The target was a plasmid pRiA4b Orf3-like domain-containing protein from an unclassified Oribacterium, possibly just one domain of it.

Target sequence: MKYHFKAGQKDIILDEETATFEELGYEILKAFNIYPSNMFEFEFEDGEFTSSTDFPGTSDDDGQVAIASKIKDKGLKPGDQFMFMYDYSNEWTRTVKFIKFE

The starting binder was a 124-residue nanobody: QVQLVESGGGLVQAGGSLRLSCAASRRIFNARTMAWFRQAPGKEREFVAKIRSIGDSTTYGDSVKGRFTISRDNAEYLVYLQMDSLKPEDTAVYYCAASKGLALFLKESAFDYWGQGTQVTVSS

Predicted structure:
């Protein structure tokens, strides 16, 4: 199966078995024609957020979800929304919606 | 153990002003996001304002934008909420909160630390 995400008005299609939040982040930036020169993260409605470390929860300031982890491990369902933020200084932010599996 | 302590609540007439303070330990004060929420009787906690620990980024709820100002005193580990042009609808328990994350959803679930609250009552 494939994920169909919508980030703002842009459609993103990713392979369910292999896709990571890191890949989703780069695909969002690509869809908006943004060169990825800064960091990004995702935040979920349950209060979890992605960490830049491969080992989440190793620091009090780290998120609970590794950015390089597979999206399927988060347990998202069609209709769920989460947030993408690029560039901590400017906080370029878009809502991401999981539309459906394809 | 109380990690955030609000103060400055009280009774004020409509049109008046109050300044709330939130005292935090250094560690909690340096969480990525500090915020104020409020809860009126019988309602869910409502986002009021947030501020980043680094930088000048602030965000306000629509009902308070233009009337309330959130600010930080980094030397004293204090976060303030200046409330001007107060209305009876602003009557609530006001809570200071802190998040390890950016709190992009502006929801209670995004915040890891909470104070006990301070009552603000605005009379007509």
């Amino acid at each position: 199966m494939k994920y169909h995400f919508k980030a703002g008005q842009k459609d993103i299609i990713l392979d369910e078995e292999t896709a990571t939040f890191e890949e989703l982040g780069y695909e969002i930036l690509k869809a908006f024609n943004i060169y990825p020169s800064n960091m990004f993260e995702f935040e979920f409605e349950d209060g979890e957020f992605t960490s830049s470390t491969d080992f989440p929860g190793t620091s009090d300031d780290d998120g609970q979800v590794a950015i390089a982890s597979k999206i399927k491990d988060k347990g998202l369902k069609p209709g769920d929304q989460f947030m993408f933020m690029y560039d901590y200084s400017n906080e370029w932010t878009r809502t991401v919606k999981f539309i459906k599996f394809e | 153990q109380v990690q955030l302590v609000e103060s400055g609540g009280g009774l004020v007439q409509a049109g008046g002003s109050l300044r709330l303070s939130c005292a935090a330990s250094r560690r909690i004060f340096n969480a990525r996001t500090m915020a104020w929420f409020r809860q009126a009787p019988g309602k869910e906690r409502e986002f009021v304002a947030k501020i980043r620990s680094i930088g000048d980024s602030t965000t306000y709820g629509d009902s308070v934008k233009g009337r309330f100002t959130i600010s930080r005193d980094n030397a004293e580990y204090l976060v303030y909420l200046q409330m001007d042009s107060l209305k009876p609808e602003d009557t609530a328990v006001y809570y200071c909160a802190a998040s390890k994350g950016l709190a992009l959803f502006l929801k209670e679930s995004a915040f890891d630390y909470w104070g006990q609250g301070t009552q603000v009552t605005v009379s007509s």

The site was an acidic patch with hydrophobic residues set into it. The target's strands presented Glu41 and Glu43 alongside Phe82, Met83 and Met85, while its loops supplied Phe44, Glu45, Phe49, Tyr88 and Glu91. Numbering runs sequentially along each chain, without an antibody scheme. All structures and binding outcomes here came from computational prediction, and none was measured.

## Mutant 1

With R27L in CDR1 and K100E and F105Y in CDR3, the nanobody was predicted to be a far worse binder. It found no reliable pose. In the starting design, Arg27 had formed a salt bridge with target Asp60, and Lys100 had packed on target Phe49 and Asp60. Removing both positive charges and adding a negative one probably suited this acidic surface badly.

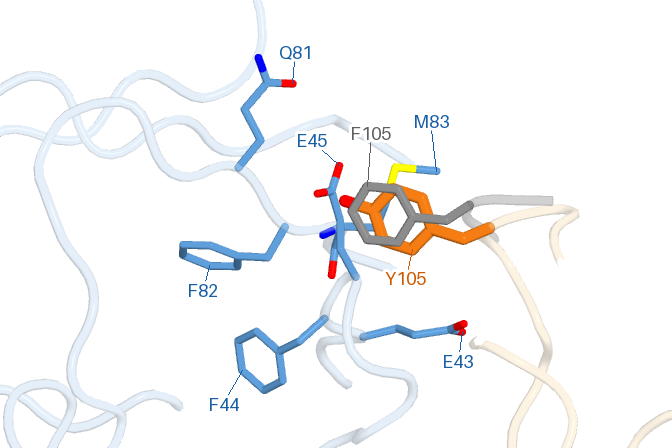
F105Y beside target Glu43, Phe44, Glu45, Phe82 and Met83, with the old side chain gray, the new one orange and target residues blue. Only one of the repeated predictions is pictured each time, with dashes for its possible hydrogen bonds; the text counts only contacts that most of the models share.

## Mutant 2

As for R32K in CDR1 with L104V and S109T in CDR3, predicted binding suffered badly. Arg32 had paired with target Glu41, Leu104 had packed on target Glu43 and Met83, and Ser109 had hydrogen-bonded to the backbone of target Glu45. Even these conservative edits left no dependable pose, hinting that reach and shape mattered.

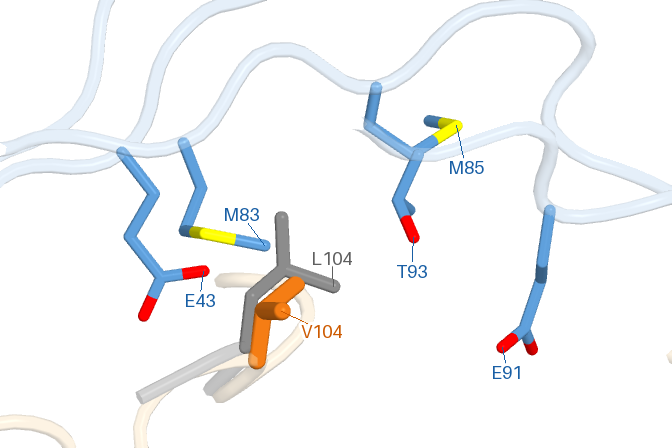
L104V with target Glu43, Met83 and Met85.

## Mutant 3

G101L, L102I and K107Y, all in CDR3, made predicted binding much weaker. Gly101 had only grazed target Phe49, Leu102 had rested on target Glu41, Met85 and Tyr88, and Lys107 had paired with target Glu45. The docking became uncertain, perhaps through the lost charge or through new bulk near the loop's backbone.

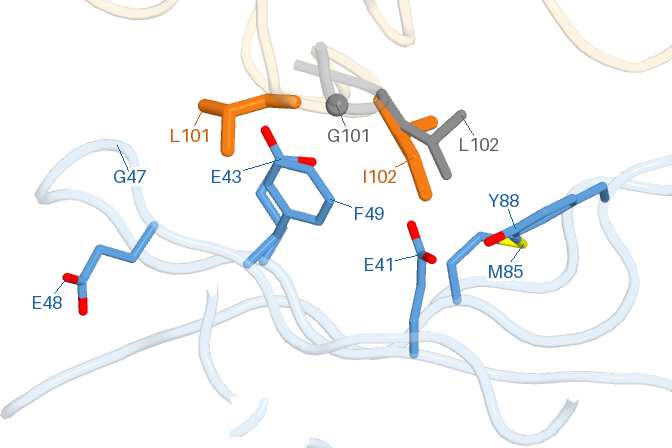
L102I and G101L with target Glu41, Phe49, Met85 and Tyr88.

## Mutant 4

The CDR3 edits K100H, G101Y and L102Y gave what was modelled as a far poorer binder. Three consecutive rings replaced residues that had faced target Phe49, Met85 and Tyr88. No credible complex emerged, so crowding was a plausible but unverified explanation.

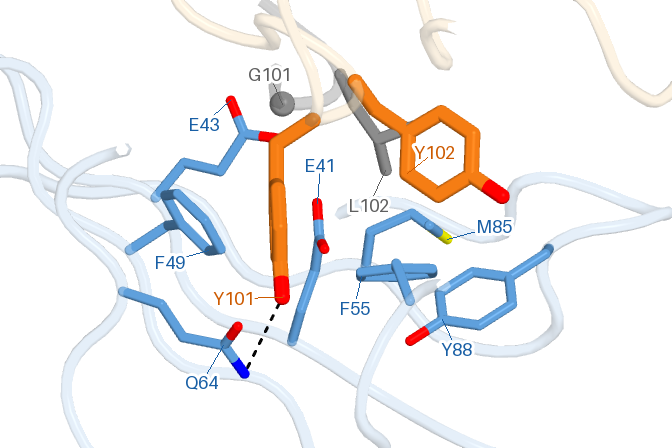
L102Y and G101Y with target Glu41, Phe49, Met85 and Tyr88.

## Mutant 5

With L102F, F105P and A110R in CDR3, expected binding fell steeply. Phe105 had packed broadly on target Glu43, Phe44, Glu45, Phe82 and Met83, whereas Ala110 had hardly touched the target. Proline removed the aromatic ring and constrained the backbone, which may explain the unsettled pose, although the larger residue at 102 could also have contributed.

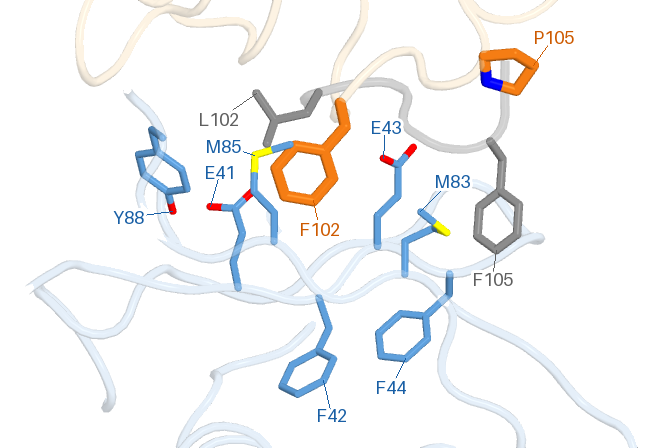
L102F and F105P with target Glu41, Phe44, Met83, Met85 and Tyr88.

## Mutant 6

R52W in CDR2, with A103L and S109R in CDR3, made computed binding far weaker. Arg52 had formed a salt bridge with target Glu91, which tryptophan could not replace. Ala103 and Ser109 had hydrogen-bonded to target Glu43 and Glu45 respectively, and larger residues may have obstructed that close approach. The placement was too uncertain to tell.

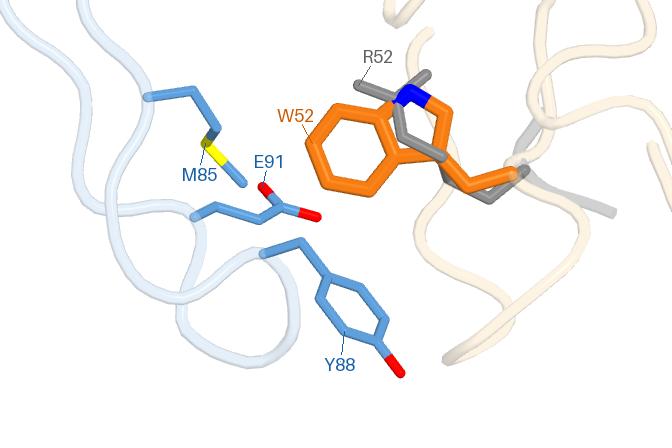
R52W with target Met85, Tyr88 and Glu91.

## Mutant 7

The mutant carrying R27H in CDR1 and L102M and L104K in CDR3 was predicted to bind much worse. It had no trustworthy pose. Histidine would largely give up the charge that had paired with target Asp60, and lysine put a charge where Leu104 had lain against target Met83, probably a poor exchange even on an acidic protein.

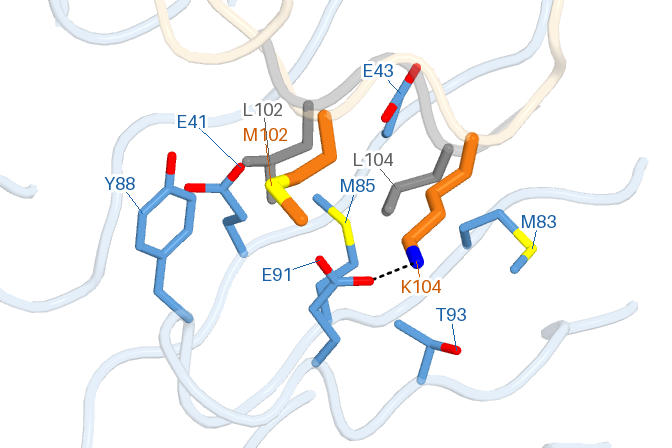
L104K and L102M with target Glu41, Glu43, Met83 and Met85.

## Mutant 8

In the case of L102Y, A103H and F105V in CDR3, modelled binding suffered severely. These edits enlarged the residues beside target Tyr88 and Glu43 and shrank the one against target Phe82 and Met83. The redistributed bulk presumably spoiled the fit, as no convincing arrangement was found.

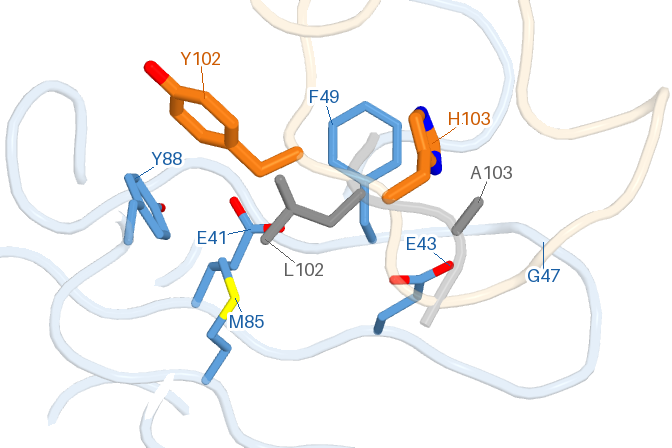
L102Y and A103H with target Glu41, Glu43, Met85 and Tyr88.

## Mutant 9

S57Q in CDR2, with F105Q and S109T in CDR3, weakened predicted binding greatly. Ser57 had only brushed target Glu91, so it had little contact to lose. Trading the well-packed Phe105 ring for a polar amide seemed a likelier reason for the unresolved pose, though the edits were not tested separately.

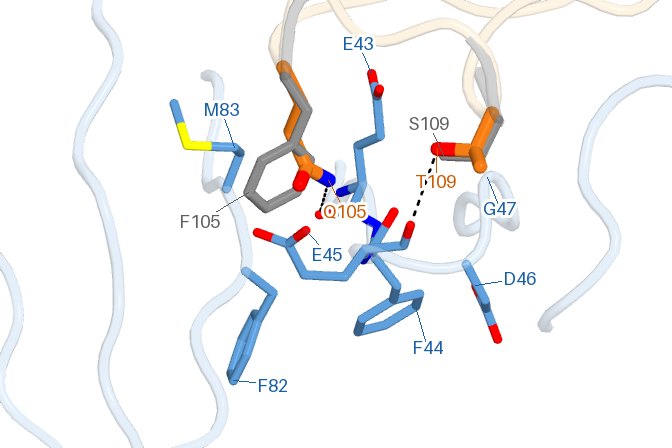
F105Q and S109T with target Glu43, Phe44, Glu45, Phe82 and Met83.

## Mutant 10

With I54D, G55V and S57R in CDR2, the nanobody was predicted to be a better binder. Arg57 reached much further than serine, hydrogen-bonding to the backbone of target Ser89 and Asn90 and packing on Asn90 and Glu91. Val55 skimmed target Ser89, while position 54 still made no steady contact. The binder's unchanged Arg52 also gained a hydrogen bond to the backbone of target Tyr88.

A closer fit to this target loop probably helped, although no edit could be credited alone. This mutant replaced the start as the working design.

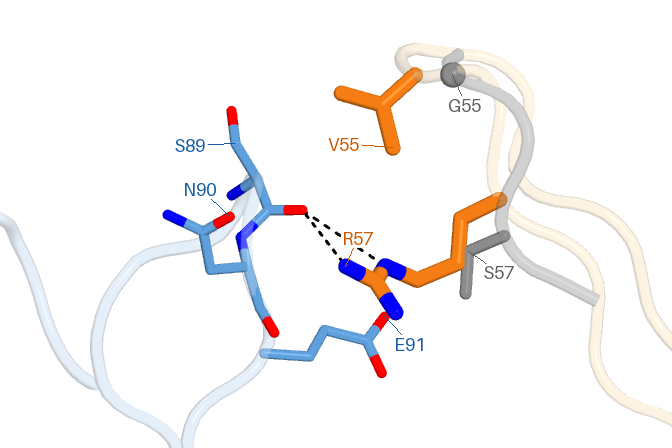
S57R and G55V with target Ser89, Asn90 and Glu91.

## Mutant 11

As for A103I, L104N and K107Y in CDR3, predicted binding dropped far below the working design's. Ala103 and Leu104 had both hydrogen-bonded through their backbones to target Glu43, with the leucine also covering target Met83 and Met85. Asparagine probably suited those methionines poorly, and tyrosine gave up the salt bridge to target Glu45. No firm pose remained.

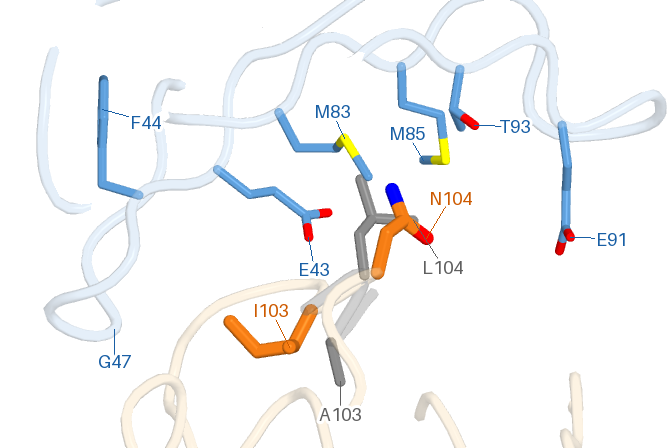
L104N and A103I with target Glu43, Met83 and Met85.

## Mutant 12

N30D in CDR1, with S53W and R57I in CDR2, made predicted binding stronger. Ile57 kept the packing on target Asn90 and Glu91 but lost arginine's hydrogen bonds, so those were evidently dispensable here. Trp53, like the serine before it, made no steady contact, and Asp30 came near the like charge of target Asp62.

In CDR3, Leu102 gained packing on target Glu41 and Leu104 on target Thr93, while Phe105 lost a backbone hydrogen bond to target Glu43. The loop may have seated better, but the contacts did not clearly explain the gain. This became the working design.

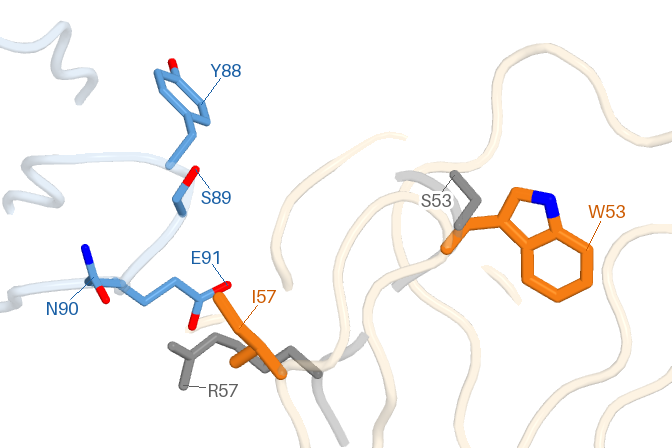
R57I and S53W with target Tyr88, Ser89, Asn90 and Glu91.

## Mutant 13

R52Y in CDR2, with K100E and F111R in CDR3, gave what was computed to be a much worse binder. Arg52 had held target Glu91 and the backbone of Tyr88, Lys100 had packed on target Phe49, and Phe111 had made no lasting contact. Losing the salt bridge and reversing the charge at 100 could each explain why the docking was unreliable.

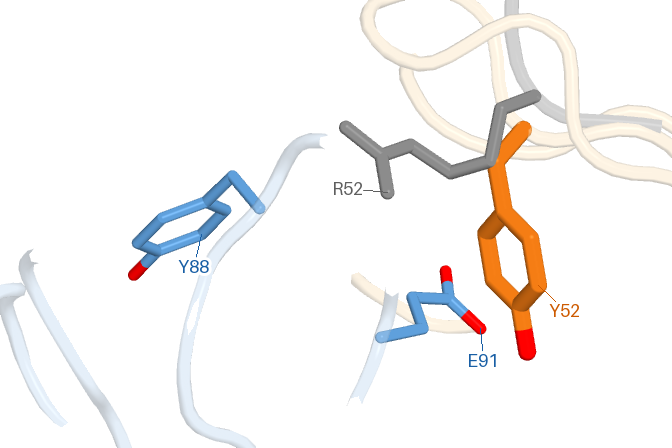
R52Y with target Tyr88 and Glu91, the mutant laid onto the earlier design's pose.

## Mutant 14

With D30H and R32Y in CDR1 and F105Y in CDR3, expected binding suffered heavily. Tyr105 kept the phenylalanine's packing and added a hydrogen bond to the backbone of target Met83, and His30 removed the like-charge pairing with target Asp62. Tyr32, however, made no steady contact, so the lost salt bridge to target Glu41 was the leading suspect.

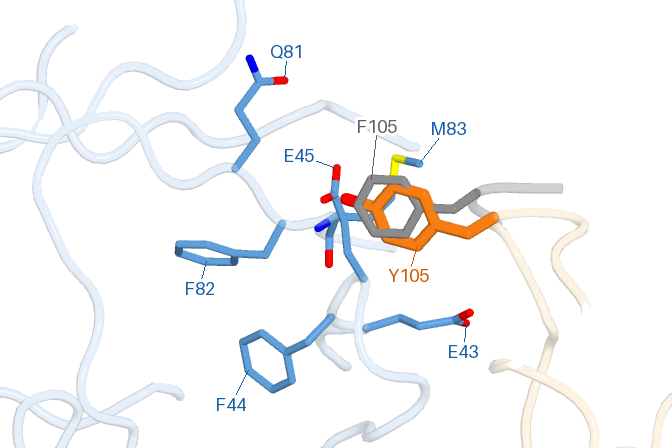
F105Y with target Glu43, Phe44, Glu45, Phe82 and Met83.

## Mutant 15

D30Y in CDR1, I57Y in CDR2 and K100V in CDR3 made modelled binding far weaker. Tyr30 made no steady contact, Tyr57 still packed on target Asn90 and Glu91, and Val55 gained packing on target Ser89. But Val100 only grazed target Phe49, Leu104 left target Thr93, and Ser109 lost its hydrogen bond to target Glu45. Together these changes suggested a loosened CDR3.

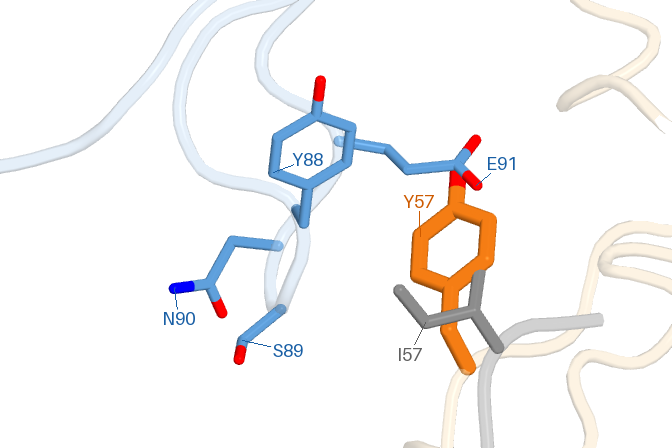
I57Y with target Tyr88, Ser89, Asn90 and Glu91.

## Mutant 16

The combination of R32K in CDR1, I57V in CDR2 and L104S in CDR3 was predicted to be a far poorer binder. Each edit shortened a side chain that had touched the target, and no pose was well supported. Serine in particular seemed too small and polar to replace leucine against target Met83, Met85 and Thr93.

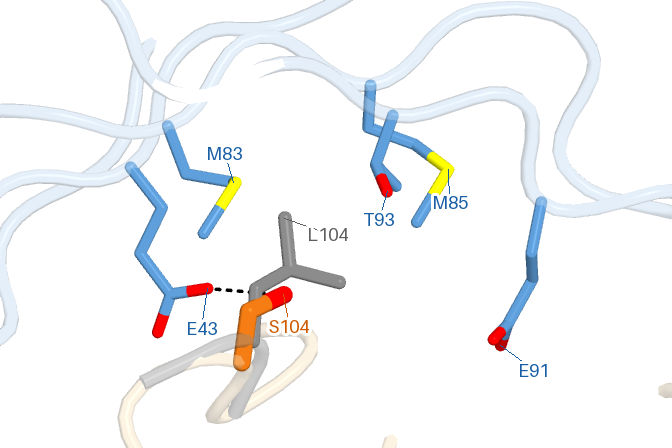
L104S with target Glu43, Met83, Met85 and Thr93.

## Mutant 17

In the case of R52M and I57S in CDR2 with K107H in CDR3, computed binding declined sharply. Lys107 had by now been only lightly touching target Glu45. The doubtful placement more likely arose in CDR2, where methionine could not form a salt bridge with target Glu91 and serine offered less packing against target Asn90 and Glu91.

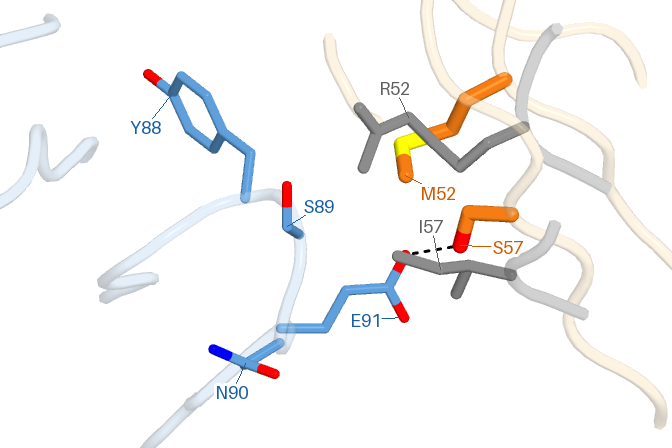
I57S and R52M with target Tyr88, Asn90 and Glu91.

## Mutant 18

R52N in CDR2, with K100Y and L104F in CDR3, made predicted binding much weaker. Asn52 merely brushed target Tyr88, losing both the hydrogen bond there and the salt bridge to target Glu91. Phe104 kept its backbone hydrogen bond and methionine contacts but no longer packed on target Glu43 or Thr93. Tyr100 packed on target Phe49 and Asp62, apparently without compensating.

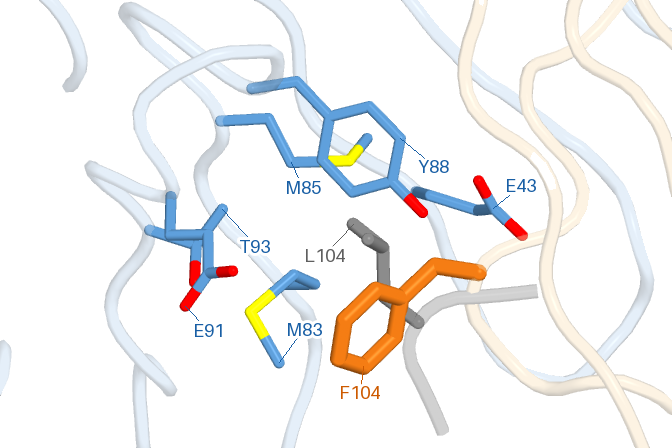
L104F with target Glu43, Met83, Met85 and Thr93.

## Mutant 19

With V55N in CDR2 and K100R and A110R in CDR3, the nanobody was modelled as a far worse binder. Yet Arg110 formed a salt bridge with target Glu43 and hydrogen-bonded to the backbone of target Phe44 and Glu45. Asn55 hydrogen-bonded to the backbone of target Tyr88, and Phe105 regained its backbone bond to target Glu43.

Against that, Arg100 scarcely touched target Phe49, Leu104 lost target Thr93, and Ser109 lost its bond to target Glu45. Mutant 15 had shown the same losses, suggesting that the seating of CDR3 mattered more than added polar contacts.

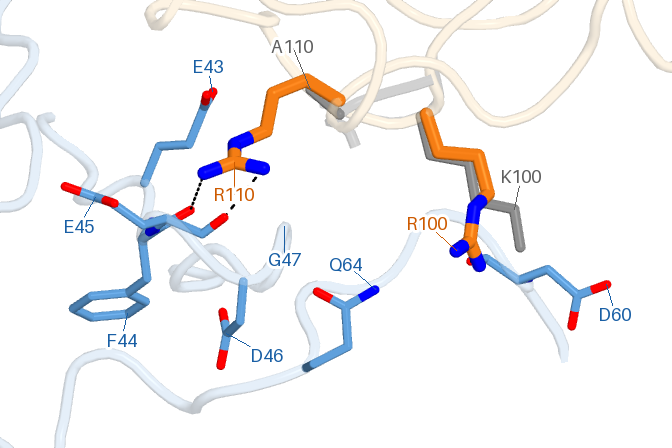
A110R and K100R with target Glu43, Phe44, Glu45, Gly47 and Asp60.

## What the predictions favored

Mutant 12 was the best design overall, carrying N30D, S53W, I54D, G55V and S57I relative to the start. It was predicted to bind far better than the starting nanobody, with moderate confidence in the modelled interface.

Final sequence: QVQLVESGGGLVQAGGSLRLSCAASRRIFDARTMAWFRQAPGKEREFVAKIRWDVDITTYGDSVKGRFTISRDNAEYLVYLQMDSLKPEDTAVYYCAASKGLALFLKESAFDYWGQGTQVTVSS

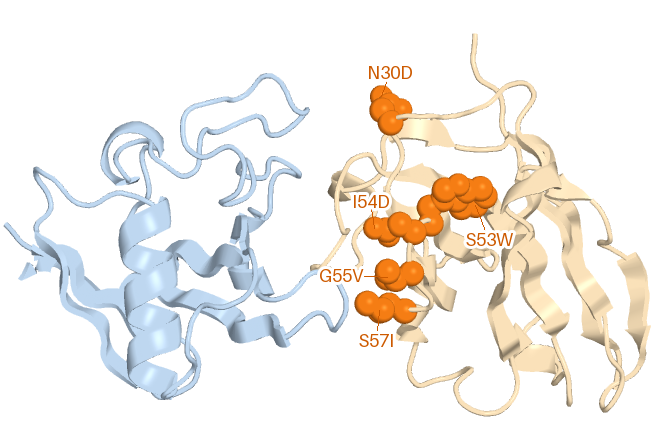
The final complex, with the target pale blue, the binder pale orange and the side chains that differ from the start as orange spheres.

The predictions favored a largely hydrophobic CDR3 held against the target's Glu43 strand. That meant leucines at 102 and 104 over the target's methionines, a small Ala103, backbone hydrogen bonds from 103 and 104, and an aromatic Phe105 against target Phe44, Phe82 and Met83. Lys100 on target Phe49 and Ser109 at the backbone of target Glu45 completed the fit. Outside CDR3, the models favored Arg32 and Arg52 paired with target Glu41 and Glu91, and a side chain at 57, such as isoleucine or arginine, able to pack on target Asn90 and Glu91.

Both predicted gains came from editing CDR1 or CDR2 residues while sparing Arg32, Arg52 and all of CDR3. Because edits always came in threes, the preferences at single positions remained inferences. On that evidence, the things to avoid were removing those two arginines, putting small or polar residues at 104 or 105, and adding bulk or hydrogen bonds at the expense of the existing CDR3 fit.